# Antibody variants against a RelE/ParE family toxin

The target is a bacterial RelE/ParE family toxin from a type II toxin-antitoxin system.

Target sequence: MKIMDGQTDVSSLADLGSVAVRLLCSGDFTALATQFGYALAYDRDPAVAIREELALSLSDLGASTLGPPPDQLPSVSYFEPNDTRLFALVEQYIPTDRTGHVLLELIVSSQGADKHVVLEQISAAA

Starting antibody Fv, with heavy (HC) and light (LC) chains each numbered sequentially: VH: EVQLVESGGGLVQPGRSLRLSCTASGFGSFPRIVSWVRQAPGKGLEWVAEIDKRKSRTHTEYAESVKGRFTISRDDSKSIVYLQMNSLRTEDTALYYCTRGRKIPSDNPNSPAAKMDVWGKGTTVTVSS VL: DIQMTQSPSSVSASVGDRVTITCRASQSVDKFVNWYQQKPGKAPKLLIYAADNLESGVPSRFSGSGSGTDFTLTISSLQPEDFASYFCQQSYEYPRTFGGGTKVEME

A model of the two together, with the target as the first chain:
Amino acid sequence: MKIMDGQTDVSSLADLGSVAVRLLCSGDFTALATQFGYALAYDRDPAVAIREELALSLSDLGASTLGPPPDQLPSVSYFEPNDTRLFALVEQYIPTDRTGHVLLELIVSSQGADKHVVLEQISAAA
Amino acid sequence: EVQLVESGGGLVQPGRSLRLSCTASGFGSFPRIVSWVRQAPGKGLEWVAEIDKRKSRTHTEYAESVKGRFTISRDDSKSIVYLQMNSLRTEDTALYYCTRGRKIPSDNPNSPAAKMDVWGKGTTVTVSS
Amino acid sequence: DIQMTQSPSSVSASVGDRVTITCRASQSVDKFVNWYQQKPGKAPKLLIYAADNLESGVPSRFSGSGSGTDFTLTISSLQPEDFASYFCQQSYEYPRTFGGGTKVEME
Repeated sequence: MKIMDGQTDVSSLADLGSVAVRLLCSGDFTALATQFGYALAYDRDPAVAIREELALSLSDLGASTLGPPPDQLPSVSYFEPNDTRLFALVEQYIPTDRTGHVLLELIVSSQGADKHVVLEQISAAA
Repeated sequence: EVQLVESGGGLVQPGRSLRLSCTASGFGSFPRIVSWVRQAPGKGLEWVAEIDKRKSRTHTEYAESVKGRFTISRDDSKSIVYLQMNSLRTEDTALYYCTRGRKIPSDNPNSPAAKMDVWGKGTTVTVSS
Repeated sequence: DIQMTQSPSSVSASVGDRVTITCRASQSVDKFVNWYQQKPGKAPKLLIYAADNLESGVPSRFSGSGSGTDFTLTISSLQPEDFASYFCQQSYEYPRTFGGGTKVEME
């Protein structure tokens, strides 16, 4: 997803994280993949890859389902100026039907003057 | 059943090299965070090195005592994490564990907070003349 | 590096005793302290993470508390299988550092 210059503040990036979290929690993997892509899809269809990684993360936790989208906004941090194209990280821990969480991460990268947001990773967390 | 199995330990002379392997099995996904922790005979635990896999970059960290001599790496196709140990010293003598790290929720996305919830049995490295 | 100062280095106790182990960080580590148990010849086992969260499958007689610099592991009623060494670990920043350990041994 390409974003506009006015969309790189904490609130704007957190809102994008909330959209991704809601799509994941509702099981709309096609919409999530269409809007954000998935960095770890490799040669798979991105929607299928997202569904598979969520299933693996839940299994690793001994969980069956994601809980509802959390009330708190996703966390945002900015990378220090660097010679990589990494600009910001957006993440949220999503509760499950067990004690563990599923971690969703978006990465914001720069290409010249443009910024792009992609689904970086889905993983099991405490 | 999830399992981490270390191998590649042995007896070597100072200045020589060894490569340790940590083989992961029974995990849903190959672990994102893997650390090496060592324990010298009769001593406490010392964190040595860690690898945190991300698509955009793989992050590695080292204890100061091993920085520049040890290199952690991973081969996802084989489900193996390696610890390449060069210029070995007698103080590197220890039982080396590999561990799975799992992120602990934090308000700061740059937080490295994690728990080590799966441990292998360890592999012994003895550096002696 | 953040130093973790663990005390006592050893304690003699009897079955049924309350055992308290403390860990002090050289600077604030928020609540990011984990506790591990290690029996002779065995790998460490996670007991408590993030100061006060009990790991799944760990008996409820184990509890943790603290934030900032001062942390405590408590065994409310010592059992025969609890004679072991215990280690705290900060996970707030790299390098991750362990306390020196506490050996809990039979009186």

All structures and shifts in binding described here are computed, and none has been checked by experiment.

1. HC R102L, in CDR-H3, is predicted to strengthen binding over the starting design. Arg102 forms a salt bridge with target Asp60 and lies against the target's terminal Ala124, Ala125 and Ala126. Leucine keeps only Ala124 and Ala125. Asp60 also loses its bridge to HC Arg100 but gains a hydrogen bond to the HC Gly28 backbone. A nonpolar side chain probably suits the alanine methyl groups better than a charged one. This design becomes the reference, the best so far and the base for further changes.

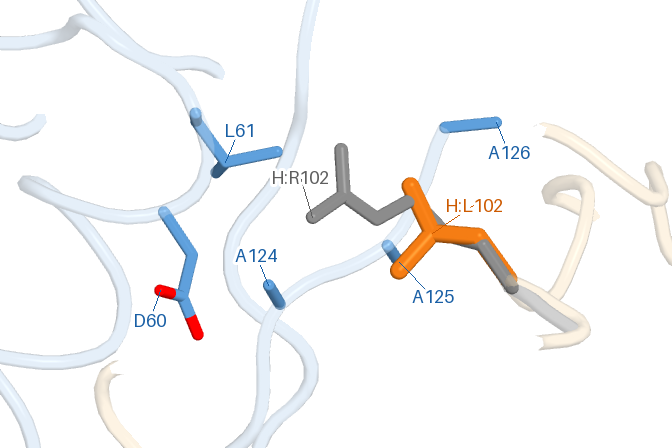
HC R102L, with the old side chain gray, the new one orange, and target Asp60, Leu61 and Ala124 to Ala126 blue. Throughout, dashed lines are the polar contacts of just the one model drawn; the description keeps to bonds found in a majority of the models.

2. With HC L102V, predicted binding is much weaker than for the reference. Valine still touches target Ala125 but loses Ala124, while target Asp60 switches from HC Gly28 back to HC Arg100. Being nonpolar seems insufficient here: valine is a carbon shorter and may not span the alanine patch. Leu102 stays.

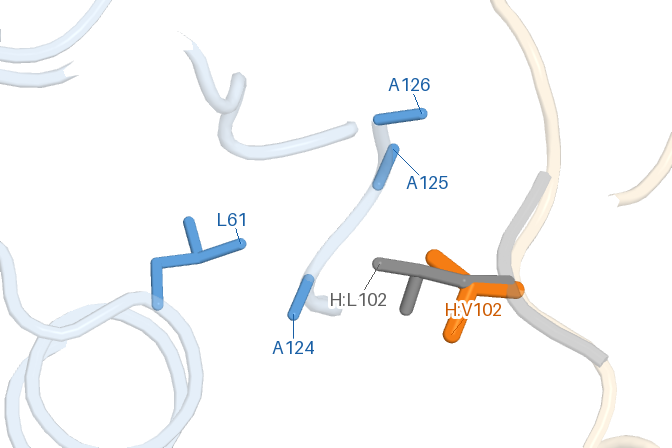
HC L102V beside target Leu61, Ala124, Ala125 and Ala126.

3. HC K103L, at the next CDR-H3 position, scores below the reference. Leucine preserves the main-chain hydrogen bond to target Ala126 and adds contact with Ala125. Farther along the loop, however, HC Asp107 loses its backbone hydrogen bond to target Ser75, and HC Pro109 leaves target Ser75 and Ser77. The local gain may come at the expense of how the loop sits, and Lys103 is retained.

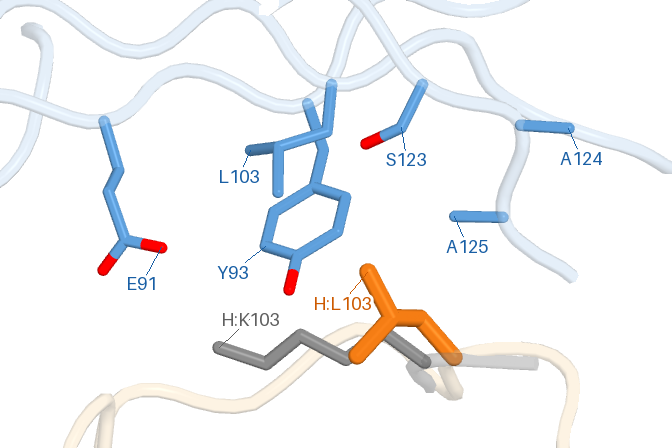
HC K103L among target Glu91, Tyr93, Leu103 and Ser123 to Ala125.

4. HC N110G, also in CDR-H3, leaves predicted binding about the same. Asparagine hydrogen-bonds to target Ser77, whereas glycine only grazes Ser77 and Glu91. Contacts from other HC residues to target Phe79, Ser75 and Glu91 also drop out. The asparagine's bond may be worth little because water can satisfy the same polar groups. The reference stands.

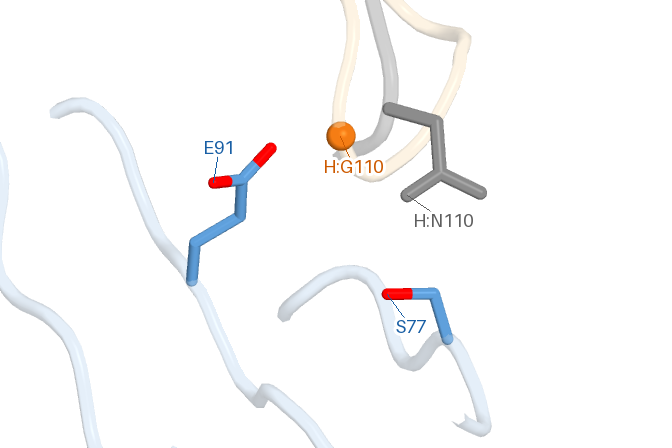
HC N110G near target Ser77 and Glu91.

5. Predicted binding is stronger with HC R57Y, in CDR-H2. Both side chains rest against Phe79 and Leu86 in the target's loops, so the partners alone do not explain the gain. An aromatic ring plausibly matches these hydrophobic residues better, with no charge to pull away from water. Tyr57 joins Leu102 in the new reference.

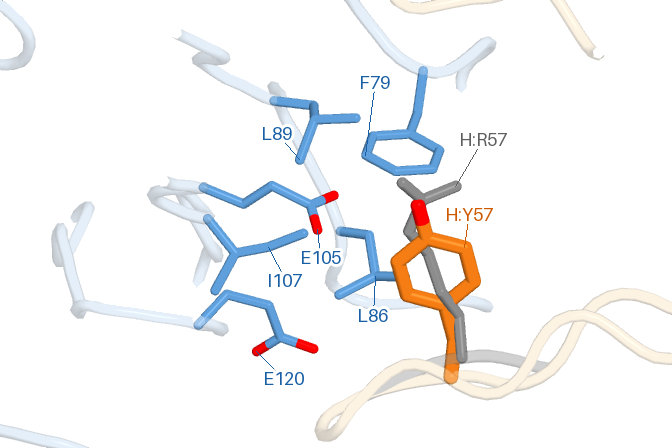
HC R57Y with target Phe79, Leu86, Leu89, Glu105, Ile107 and Glu120.

6. HC K115W, near the end of CDR-H3, is predicted to weaken binding greatly. Tryptophan touches target Ala126, as lysine does, and target Asp60 trades HC Gly28 for HC Arg100. These contacts hardly account for so large a drop. The ring may be too bulky, or lysine's charge may be useful near the target's C-terminus. Lys115 remains.

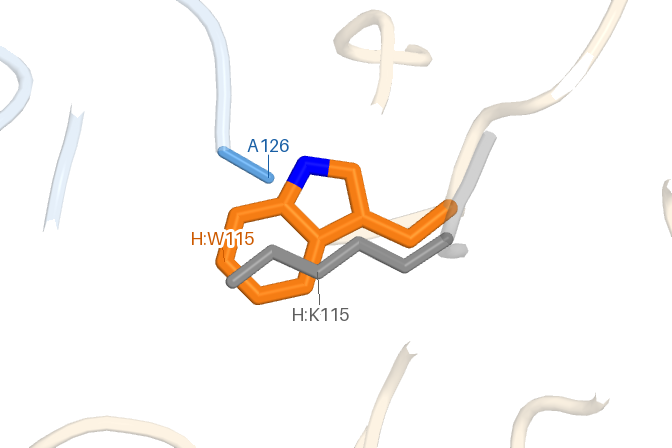
HC K115W next to target Ala126.

7. HC S29G, in CDR-H1, scores about level with the reference. Serine hydrogen-bonds to target Glu53 and, through its backbone, to Asp60, while glycine merely brushes Leu56. The HC Gly28 bond to Asp60 goes too. New salt bridges may compensate, linking HC Lys55 to Glu53 and HC Arg100 to Asp60. The change is not kept.

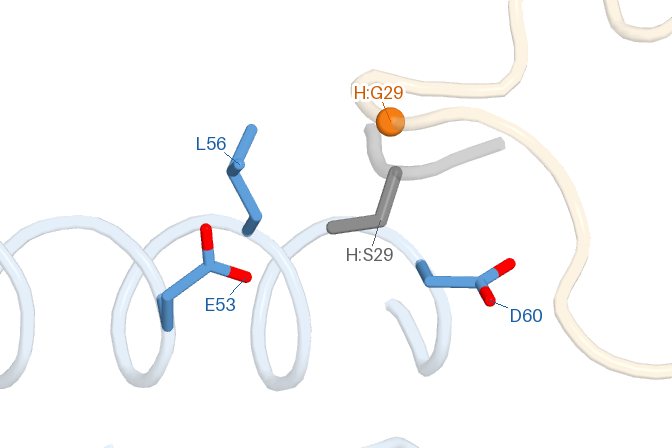
HC S29G facing target Glu53, Leu56 and Asp60.

8. HC K103Y makes little difference to predicted binding. In this reference, lysine forms a salt bridge with target Glu91. Tyrosine instead leans on target Tyr93 and preserves the main-chain bond to Ala126, while HC Arg32 picks up contact with target Gln121 and a hydrogen bond to Ser123. It looks like an even trade, suggesting that positive charge is not essential here. The reference keeps lysine.

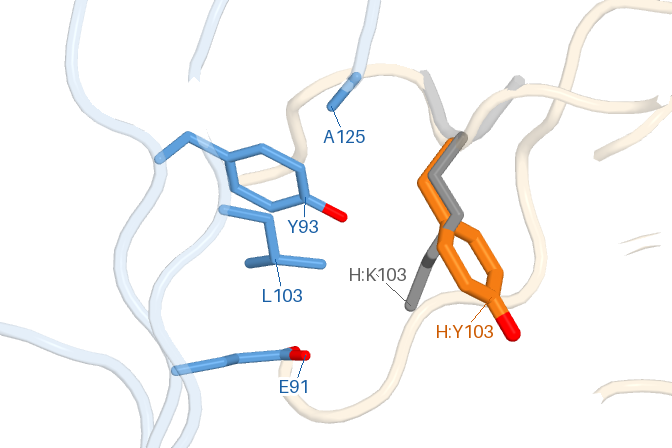
HC K103Y with target Glu91, Tyr93, Leu103 and Ala125.

9. Predicted binding is essentially unchanged by HC S106T, in CDR-H3. Serine makes only glancing contact with target Tyr93, and threonine skims both Tyr93 and Ser75. At the edge of the interface, an extra methyl group apparently has little to engage. Ser106 stays.

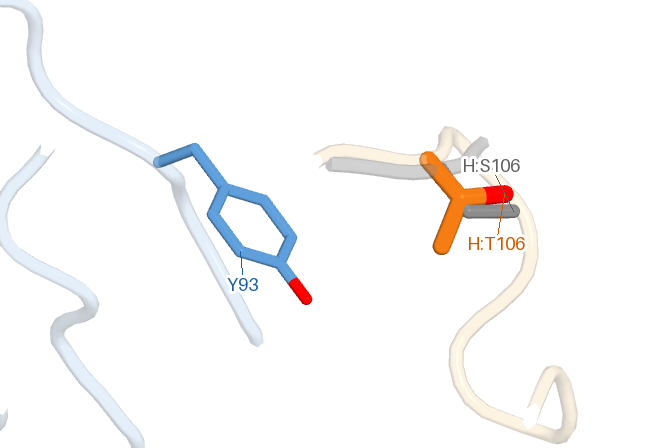
HC S106T beside target Tyr93.

10. HC P105G, in CDR-H3, scores far below the reference. Proline nestles against target Tyr93, His101 and Ala126, whereas glycine offers just a backbone hydrogen bond to Tyr93. Contacts shift widely: HC Lys55 and Lys103 gain salt bridges, but HC Ser29, Tyr57 and Pro109 lose target Glu53, Phe79 and Ser75, respectively. Proline probably supplies both a nonpolar surface and the stiffness that positions the loop. It is retained.

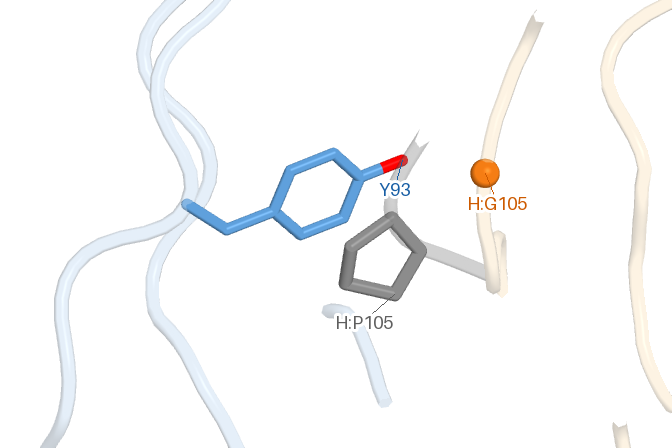
HC P105G near target Tyr93, with the old binder overlaid on the new pose.

11. HC G28P, in CDR-H1, is predicted to strengthen binding. Glycine's backbone hydrogen bond to target Asp60 gives way to a ring lying against Leu56, Ser59 and Asp60 on a target helix. HC Arg100 regains its bridge to Asp60, although HC Ser29 loses its bond to target Glu53. Added contact surface and a stiffer loop could both help. The reference now carries Pro28, Tyr57 and Leu102.

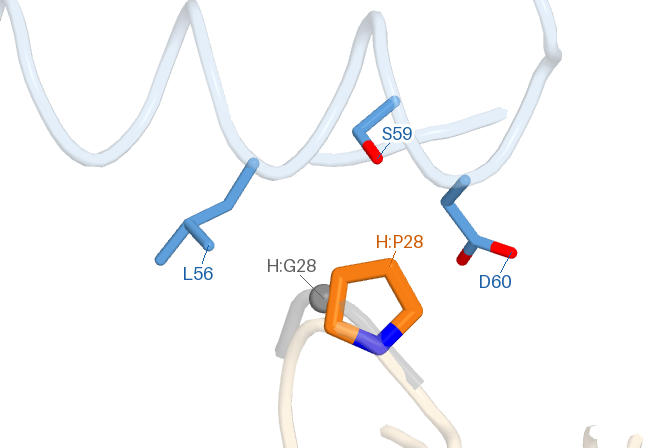
HC G28P alongside target Leu56, Ser59 and Asp60.

12. With HC P105W, predicted binding is weaker. Tryptophan keeps contact with target Tyr93 and His101 but meets Ala126 through a main-chain hydrogen bond, and HC Pro109 loses target Val76. The penalty is milder than glycine's, perhaps because tryptophan replaces some of proline's surface, though neither supplies its backbone constraint. Pro105 remains.

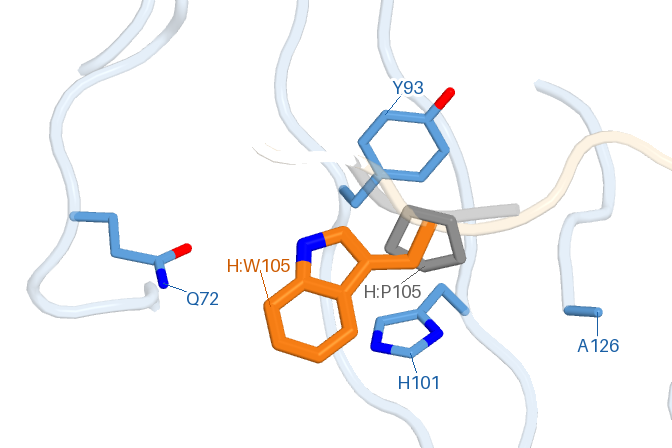
HC P105W among target Gln72, Tyr93, His101 and Ala126.

13. HC K103Q is predicted to weaken binding. Here lysine lies against target Leu103. Glutamine gives that up to touch and hydrogen-bond with target Tyr93, keeping the main-chain bond to Ala126. Since tyrosine is tolerated while leucine and glutamine are not, reach may matter more than charge, though the contacts do not settle this. The change is dropped.

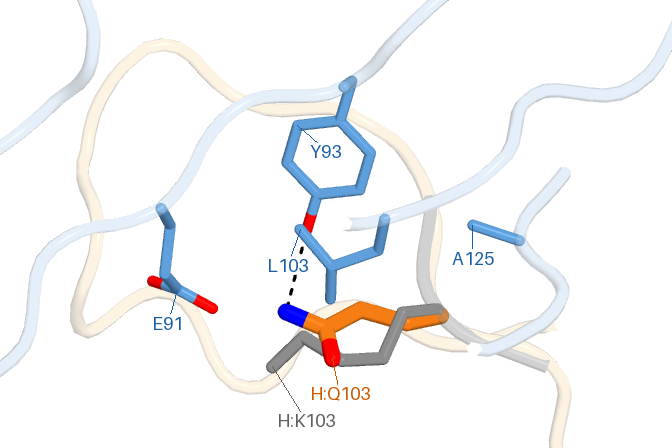
HC K103Q near target Glu91, Tyr93, Leu103 and Ala125.

14. HC N110G, now alongside Pro28 and Tyr57, scores about the same as the reference. Asparagine touches target Leu89 in this setting and bonds through its backbone to Glu91. Glycine keeps only the backbone bond, again suggesting that the side chain adds little. The reference is unchanged.

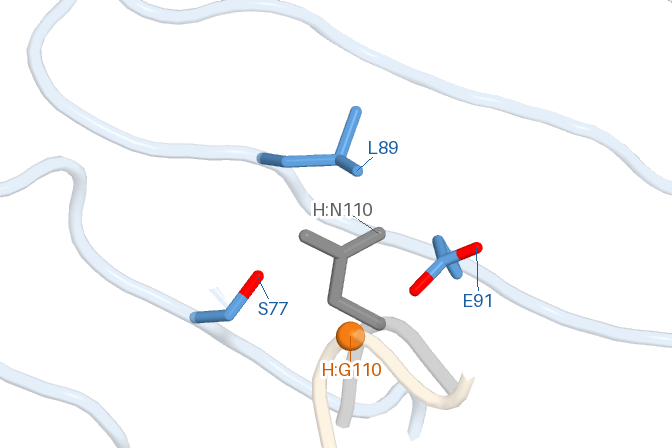
HC N110G with target Ser77, Leu89 and Glu91.

15. Predicted binding is much weaker with HC K115F. Phenylalanine maintains the contact with target Ala126, and the only loss is between HC Pro28 and target Leu56, which leaves the size of the effect unexplained. Like tryptophan, it replaces a flexible, charged chain with a rigid ring, so either shape or charge could be responsible. Lys115 stays.

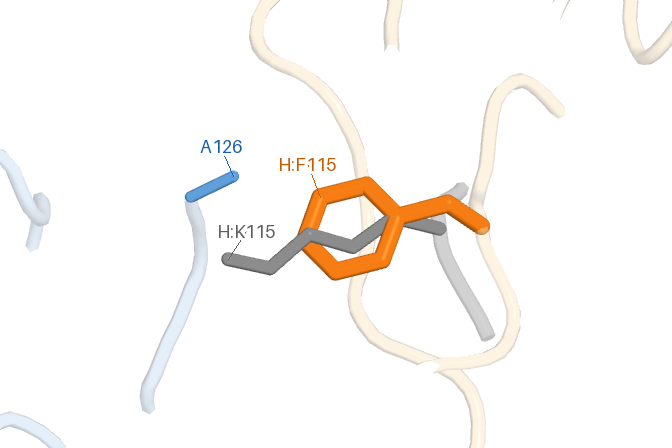
HC K115F beside target Ala126.

16. HC K55R, in CDR-H2, scores on a par with the reference. Lysine rests against target Leu40, Glu120 and Gln121, and arginine against Ala39 and Leu40. Both are long and positive, and both keep the backbone hydrogen bond to Glu120, which may be why they are interchangeable. Lys55 is kept.

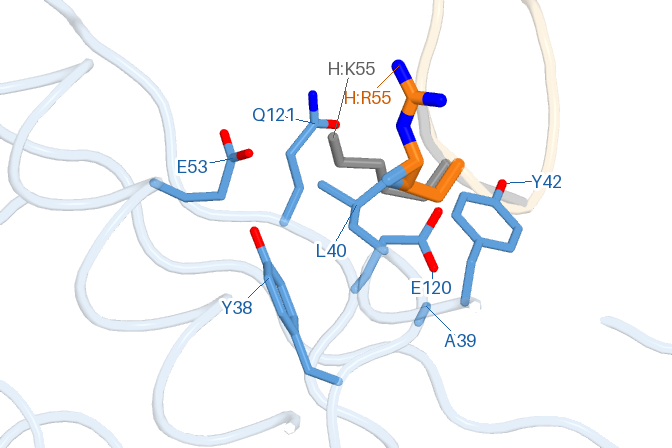
HC K55R amid target residues including Ala39, Leu40, Glu53, Glu120 and Gln121.

The best overall is design 11, HC G28P/R57Y/R102L, with a confidently modelled interface and much stronger predicted binding than the start.

Its sequence: VH: EVQLVESGGGLVQPGRSLRLSCTASGFPSFPRIVSWVRQAPGKGLEWVAEIDKRKSYTHTEYAESVKGRFTISRDDSKSIVYLQMNSLRTEDTALYYCTRGLKIPSDNPNSPAAKMDVWGKGTTVTVSS VL: DIQMTQSPSSVSASVGDRVTITCRASQSVDKFVNWYQQKPGKAPKLLIYAADNLESGVPSRFSGSGSGTDFTLTISSLQPEDFASYFCQQSYEYPRTFGGGTKVEME

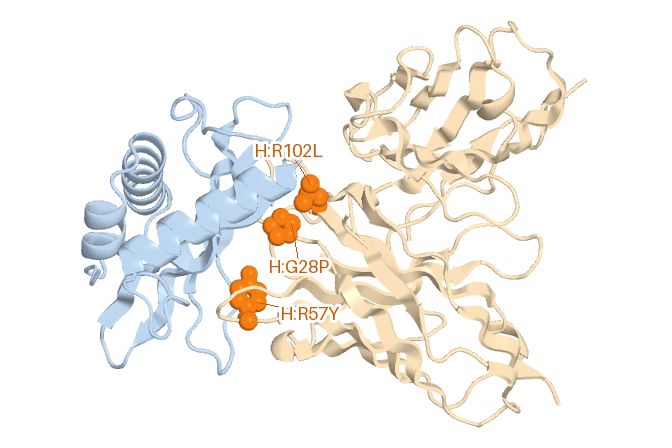
The final complex, with the target pale blue, the binder pale orange and the HC G28P/R57Y/R102L side chains as orange spheres.

Against this target, the predictions favor well-fitted nonpolar surfaces at three HC positions: proline at 28 against the target helix, an aromatic ring at 57 against target Phe79 and Leu86, and leucine at 102 across target Ala124 and Ala125. They also favor keeping HC Pro105 against target Tyr93 and His101, HC Lys115 beside target Ala126, and a long side chain, lysine or tyrosine, at HC 103.

Around these, the model pairs HC Arg32 and Arg54 with target Glu105, HC Arg100 with target Asp60, and HC Lys55 and Ser56 with target Glu120. HC Pro109 covers target Ser75 to Ser77, and LC Tyr49 touches target Ala126. Of these supporting positions, only 55 is varied here.

HC S29G, K55R, S106T and N110G each appear neutral. The predictions argue against valine at HC 102, leucine or glutamine at 103, glycine or tryptophan at 105, and aromatic rings at 115.